The target is a bacterial DUF433 domain-containing protein, with this sequence: MRDNELLRRVEVNPRVMLGKPVVRGTRIPVEQILRKLAQNIAPDEIIADFPQLVLDDVRAALEYAARLAGHFVVLSESGVRIRPLR

The starting design is a 73-residue minibinder: SSLSVEEYIKIIKRFPEVQKIAAKMLAEELEEDPDLDEEDIELLEDIVKINPELKDDYEKVKKKFDDGDDDDD

Modelled complex:
Amino acid sequence: MRDNELLRRVEVNPRVMLGKPVVRGTRIPVEQILRKLAQNIAPDEIIADFPQLVLDDVRAALEYAARLAGHFVVLSESGVRIRPLR
Amino acid sequence: SSLSVEEYIKIIKRFPEVQKIAAKMLAEELEEDPDLDEEDIELLEDIVKINPELKDDYEKVKKKFDDGDDDDD
């Protein structure tokens, strides 16, 4: 079973960035990754700016955000669909 | 948290790689969901139409759903 393997990439430690979620082993906030995506910076450009990151770190940021927001947002053939987490 | 639903929608629509990641995340969540319903199956069918690499994930979810309907009721 591998469901939470990505979430293990996210660390919350009160002594790192005042407890903000960061990519494990770094001081890079998950929130910063998400903001760069919202500013139209592609995942490969984010990794170029933060060479310690890999694509699974971007995926982990998205999964963490979905779980905090309480829903998944996906694109389907019929358009954008939103599914609440249970 | 800081990221709004509208910002999620913009990210998903802008980046094909993020679209694939989001679709895979949902498929994996549904594979582990104990309370699948018909709406979940229909949603995943729509997702697979533009994410054919998730066909195996869909088949696992569909089998789980069908088996739950058949066995105990």

The site spans the target's helices, including Leu34, Leu37 and Leu62, and its strands, including Phe72 through Leu75. Target Arg67, Arg81 and Arg83 add positive charge to this largely hydrophobic surface. All structures and binding effects here are computed, so experiments might show otherwise.

## Design 1

L3I+L26Y has a roughly neutral predicted influence on binding. Binder Ile3 touches target Leu34 as leucine does. Binder Tyr26 trades contact with target Phe72 and Val74 for a hydrogen bond to Arg83, perhaps an even exchange. The starting design stays.

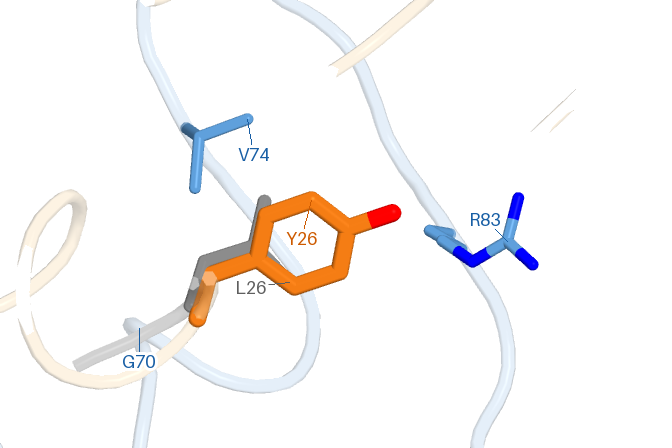
L26Y near target Gly70, Val74 and Arg83, with the old side chain gray, the new orange and the target's residues blue. These views use one predicted model apiece and draw its polar contacts as dashes; the text follows the consensus of the predictions, so the two can differ.

## Design 2

V5Q+I11N is predicted to weaken binding greatly and is dropped. Binder Val5 only grazes the target, while Ile11 rests against target Leu37 and Ala38. Polar amides probably suit this nonpolar patch poorly, but no reliable complex emerges to confirm it.

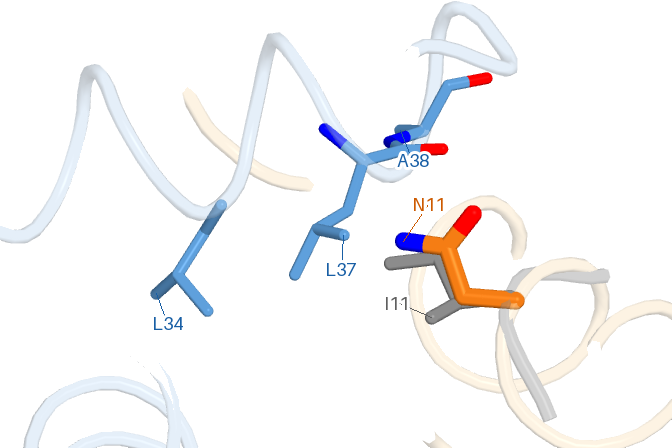
I11N beside target Leu34, Leu37 and Ala38.

## Design 3

Following L3F+A22R+M25F+D33E, predicted binding is severely impaired, and the design is discarded. Beforehand, binder Leu3 meets target Leu34, Ala22 skims Val73 and Val74, Met25 contacts Leu62, Glu63 and Phe72, and Asp33 pairs with Arg83. Bulky rings or a buried charge could disrupt this fit, though the new arrangement is uncertain.

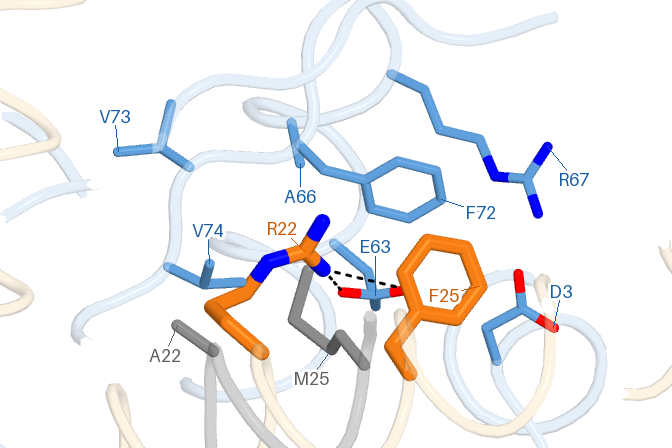
A22R+M25F among target Glu63, Arg67, Phe72, Val73 and Val74.

## Design 4

Variant F15A+E28P has far lower predicted affinity than the best design so far and is rejected. Binder Phe15 covers target Leu37 and loop residues Asn40 through Pro43, a surface too broad for alanine. Binder Glu28 has no steady partner, but proline may distort its helix. Either could explain why the variant cannot be placed reliably.

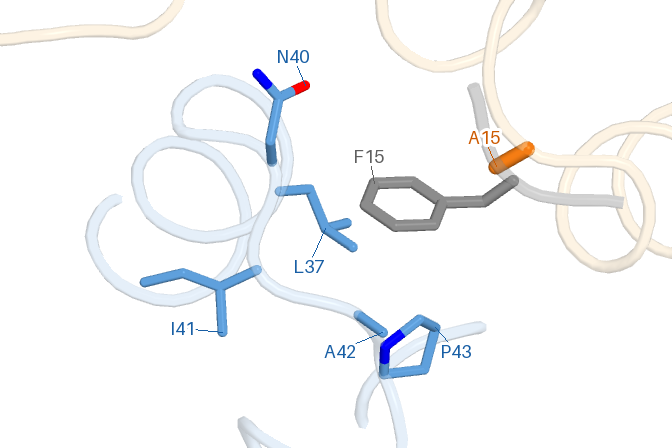
F15A facing target Leu37 and Asn40 through Pro43.

## Design 5

The binder is altered by F15I+D35Q+D40Q+I50T. Its modelled grip loosens sharply, so none is kept. The substitutions remove the ring of binder Phe15, neutralize binder Asp35 and Asp40, partners of target Arg86's backbone and Arg83 respectively, and shrink binder Ile50 beside target Leu75. Without a dependable structure, the cause stays open.

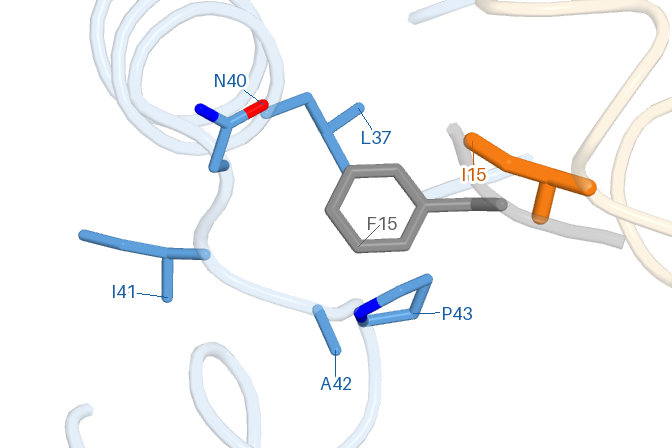
F15I facing target Leu37 and Asn40 through Pro43.

## Design 6

Q19F+K49F strongly disfavors predicted binding and is set aside. Binder Gln19 lies against target Leu75, and binder Lys49 forms a salt bridge with target Glu77. Phenylalanine cannot supply that charge and may crowd position 19, although its placement is unresolved.

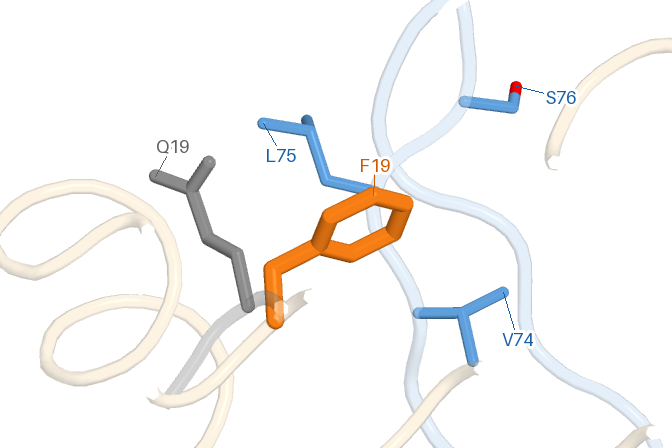
Q19F near target Val74, Leu75 and Ser76.

## Design 7

E29V+L30Q is expected to weaken binding greatly and is dropped. Binder Glu29 pairs with target Arg67 and touches Phe72 and Leu85, whereas binder Leu30 hardly reaches the target. No trustworthy complex results, possibly because valine removes the salt bridge and favors helices less.

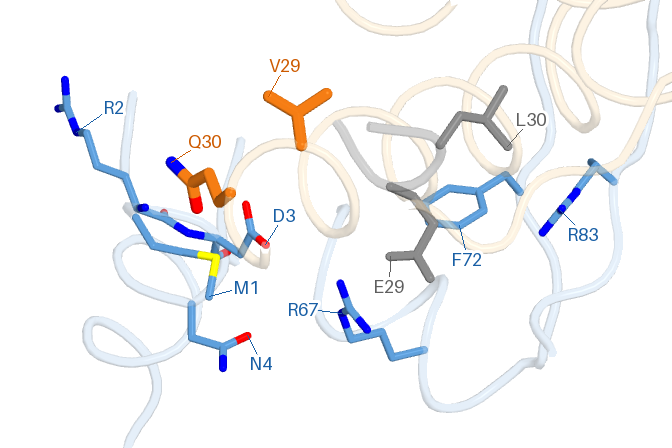
E29V+L30Q near target Arg67, Phe72 and Arg83.

## Design 8

Following L30D+D33E, computed binding is much poorer, and the starting design remains. Binder Leu30 brushes target Arg83, which forms a salt bridge with binder Asp33. Aspartate at 30 might destabilize the helix, or the longer glutamate might misalign the bridge. The geometry is too uncertain to tell.

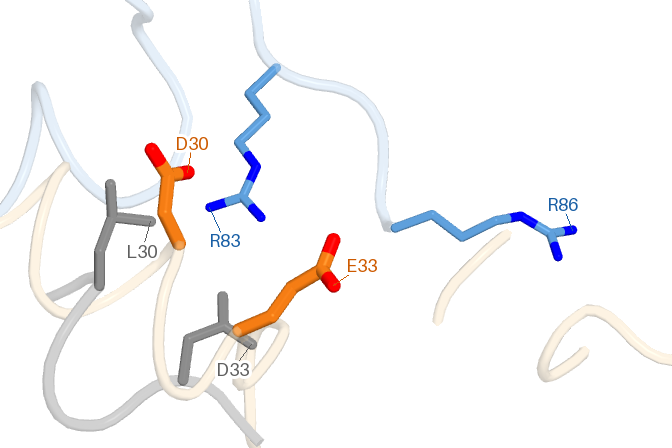
L30D+D33E beside target Arg83 and Arg86.

## Design 9

Variant M25L+D46Q has higher predicted affinity and becomes the best design so far. Binder Met25 contacts target Leu62, Glu63 and Phe72, and its replacement reaches Arg67. Binder Asp46 bonds with target Ser78 and Arg81, while glutamine here makes a backbone-to-backbone hydrogen bond with target Glu77. That bond may secure the target loop, though the substitutions are not tested separately. Binder Glu7 also gains a salt bridge with target Arg35.

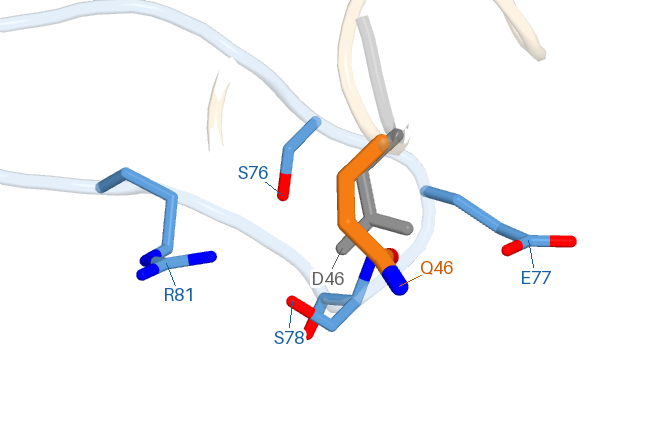
D46Q beside target Ser76, Glu77, Ser78 and Arg81.

## Design 10

With R14K+F15Q, the binder's predicted grip tightens, and both carry forward. Binder Arg14 hydrogen-bonds to target Asn40 and the backbone of Leu37 and Ile41, while lysine keeps only contact with Asn40. Binder Gln15 takes over the backbone bonds in place of phenylalanine's nonpolar contacts. The pair may work together by moving the hydrogen-bond donor along one position.

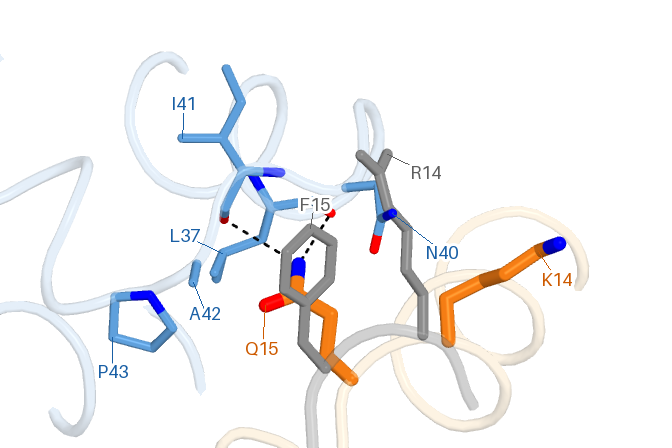
R14K+F15Q against target Leu37 and Asn40 through Pro43.

## Design 11

K13T+Q46E heavily disfavors modelled binding and is rejected. Binder Lys13 leans on target Val80, and binder Gln46 now hydrogen-bonds to target Ser76, Ser78, Arg81 and the Glu77 backbone. No clear binding mode survives. Threonine may be too short, and an acid at 46, like the original aspartate, may sit uneasily near target Glu77.

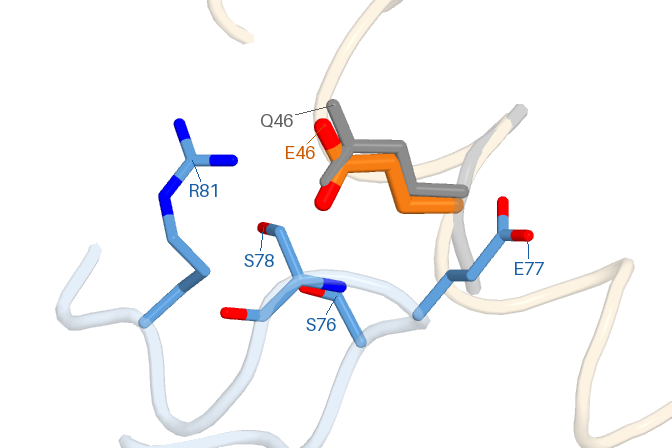
Q46E among target Ser76, Glu77, Ser78 and Arg81.

## Design 12

S2L+I12V+A22M+L26M is predicted to strengthen binding, and all are kept. Binder Ser2 touches target Leu68, while leucine reaches Leu34 and Tyr64. Binder Val12 adds target Val74 to isoleucine's contacts with Val73 and Leu75. Binder Met22 extends to target Leu62 and Phe72, beyond alanine's reach, and binder Met26 retains leucine's partners. Fuller hydrophobic coverage plausibly explains the joint gain.

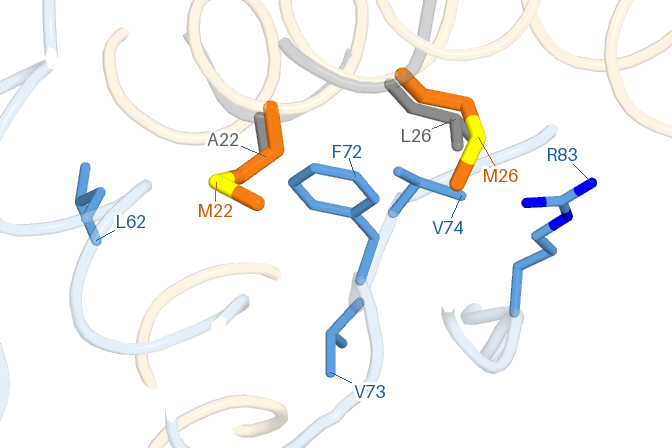
A22M+L26M against target Leu62, Phe72, Val73, Val74 and Arg83.

## Design 13

Following I21W+E32D, predicted binding is essentially unchanged, so neither is adopted. Binder Trp21 keeps isoleucine's contacts with target Arg59 and Leu62 and adds Pro43, Leu55 and Val58. Binder Asp32 loses glutamate's contact with target Arg2. A wider footprint at one position need not improve the whole design.

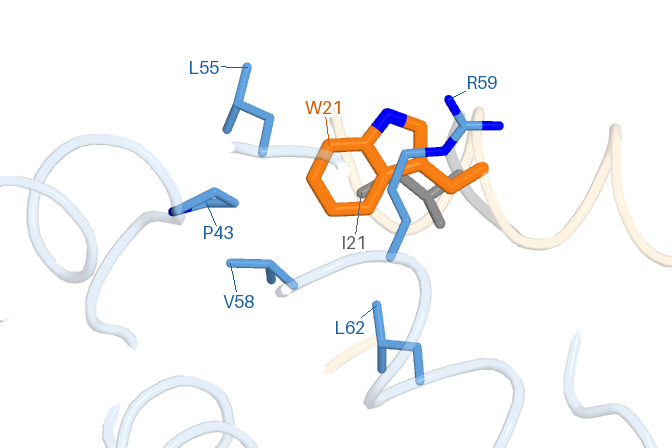
I21W among target Pro43, Leu55, Val58, Arg59 and Leu62.

## Design 14

Variant Y8M+E17L has higher computed affinity and becomes the best design so far. Binder Met8 still touches target Leu62 and Val73, but lacks tyrosine's hydrogen bond to the Leu62 backbone and its contacts with Ala65 and Ala66. Binder Leu17 stays against target Pro43 while removing a negative charge near target Asp44. Relief of that repulsion may outweigh the lost contacts.

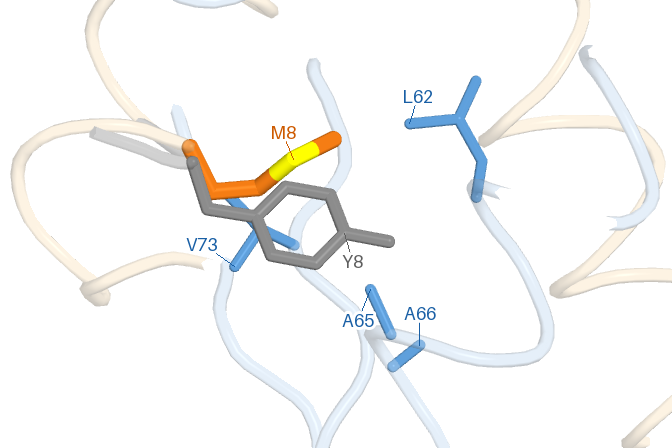
Y8M near target Leu62, Ala65, Ala66 and Val73.

## Design 15

With L30R+L43S, the binder's expected grip loosens drastically, and both are discarded. Binder Leu43 lies along target Arg81 and Arg83, and binder Leu30 grazes the latter. Serine offers little nonpolar surface, and an added arginine could repel these target residues, but the variant's position is unreliable.

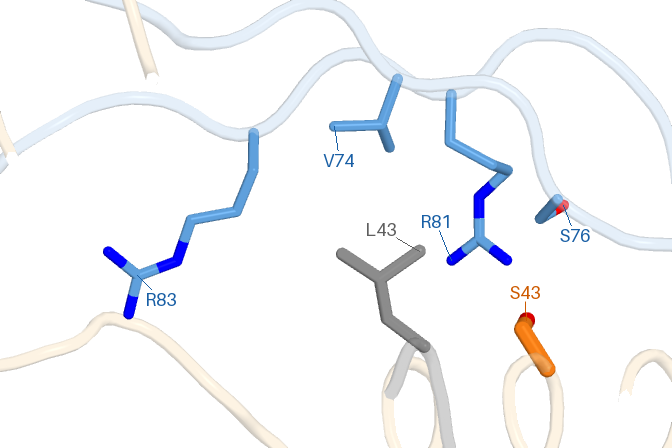
L43S near target Val74, Ser76, Arg81 and Arg83.

## Design 16

Q15N+M22A strongly disfavors predicted binding and is dropped, with no convincing complex to inspect. Both side chains get shorter. Binder Asn15 may miss glutamine's hydrogen bond to the target Leu37 backbone, and binder Ala22 probably vacates the space methionine fills by target Leu62 and Phe72.

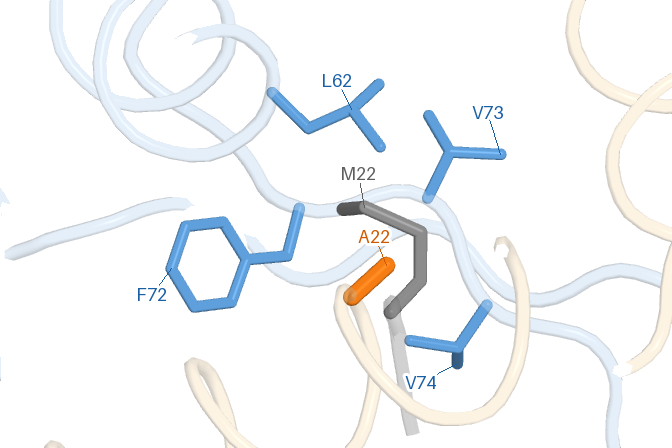
M22A facing target Leu62, Phe72, Val73 and Val74.

## Design 17

L17Q+E29H is predicted to leave binding about as it is and is not retained. Binder Gln17 keeps contact with target Pro43 and adds hydrogen bonds to Asp44. Binder His29 still meets target Phe72 and Leu85, but swaps the Arg67 salt bridge for a hydrogen bond to Arg83. Binder Met22 loses contact with target Phe72, so gains and losses may cancel.

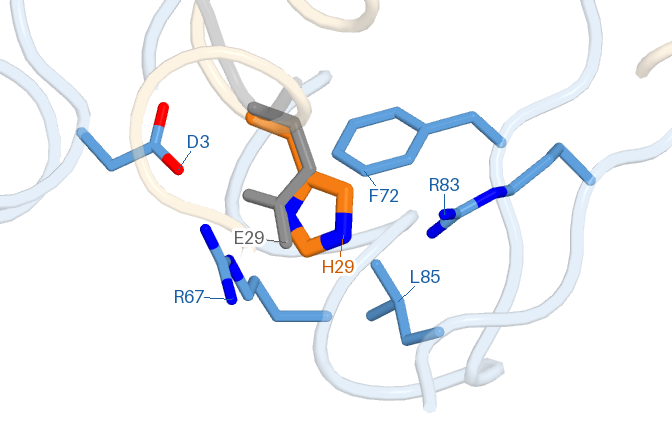
E29H among target Arg67, Phe72, Arg83 and Leu85.

## Design 18

Following I9F+I47L, modelled binding is severely impaired, and neither is kept. Binder Ile9 sits against target Val80, and binder Ile47 against target Val74 and Ser76. Both replacements remain hydrophobic, suggesting that shape matters, although no credible structure shows which one fits poorly.

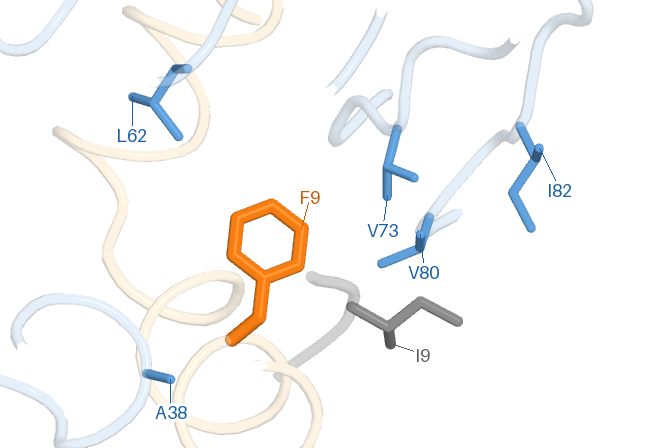
I9F near target Val73, Val80 and Ile82.

## The resulting binder

Design 14 is the best overall and is predicted to bind far better than the start. It carries S2L+Y8M+I12V+R14K+F15Q+E17L+A22M+M25L+L26M+D46Q.

Its sequence is: SLLSVEEMIKIVKKQPLVQKIMAKLMAEELEEDPDLDEEDIELLEQIVKINPELKDDYEKVKKKFDDGDDDDD

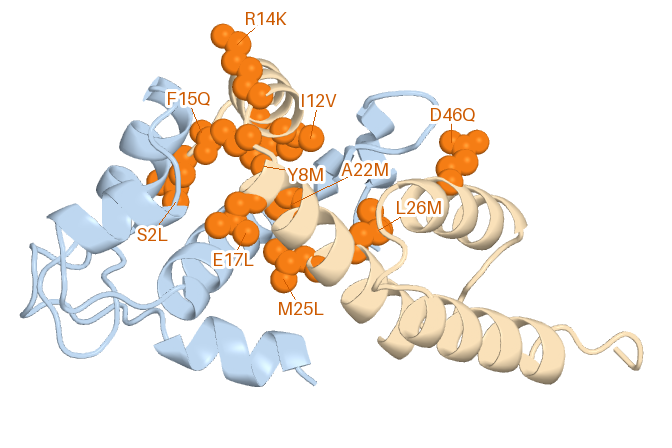
The final complex, with the target pale blue, the binder pale orange and substituted side chains as orange spheres.

Because substitutions always come in groups, preferences at single positions are inferences. The predictions favor a broad aliphatic face on the binder. Its Leu2, Leu3 and Ile11 cover the target helix bearing Leu34 and Leu37. Its Met8, Val12, Met22 and Met26 cover target Leu62 and Phe72 through Leu75, with binder Ile9, Leu43 and Ile47 extending contact along the strands.

Around that face, they favor glutamine at binder positions 15 and 46 for hydrogen bonding, and an uncharged residue at 17, near target Asp44. Binder Glu29, Asp33, Asp40 and Glu42 complement the target's arginines, although histidine at 29 appears tolerable, and binder Lys49 pairs with target Glu77.

The predictions disfavor combinations that shorten binder Gln15 and Met22, put small polar residues at 11 or 43, return an acid to 46, replace Leu30 with something polar or charged, introduce a helical proline, or place phenylalanine at 9, 19 or 25.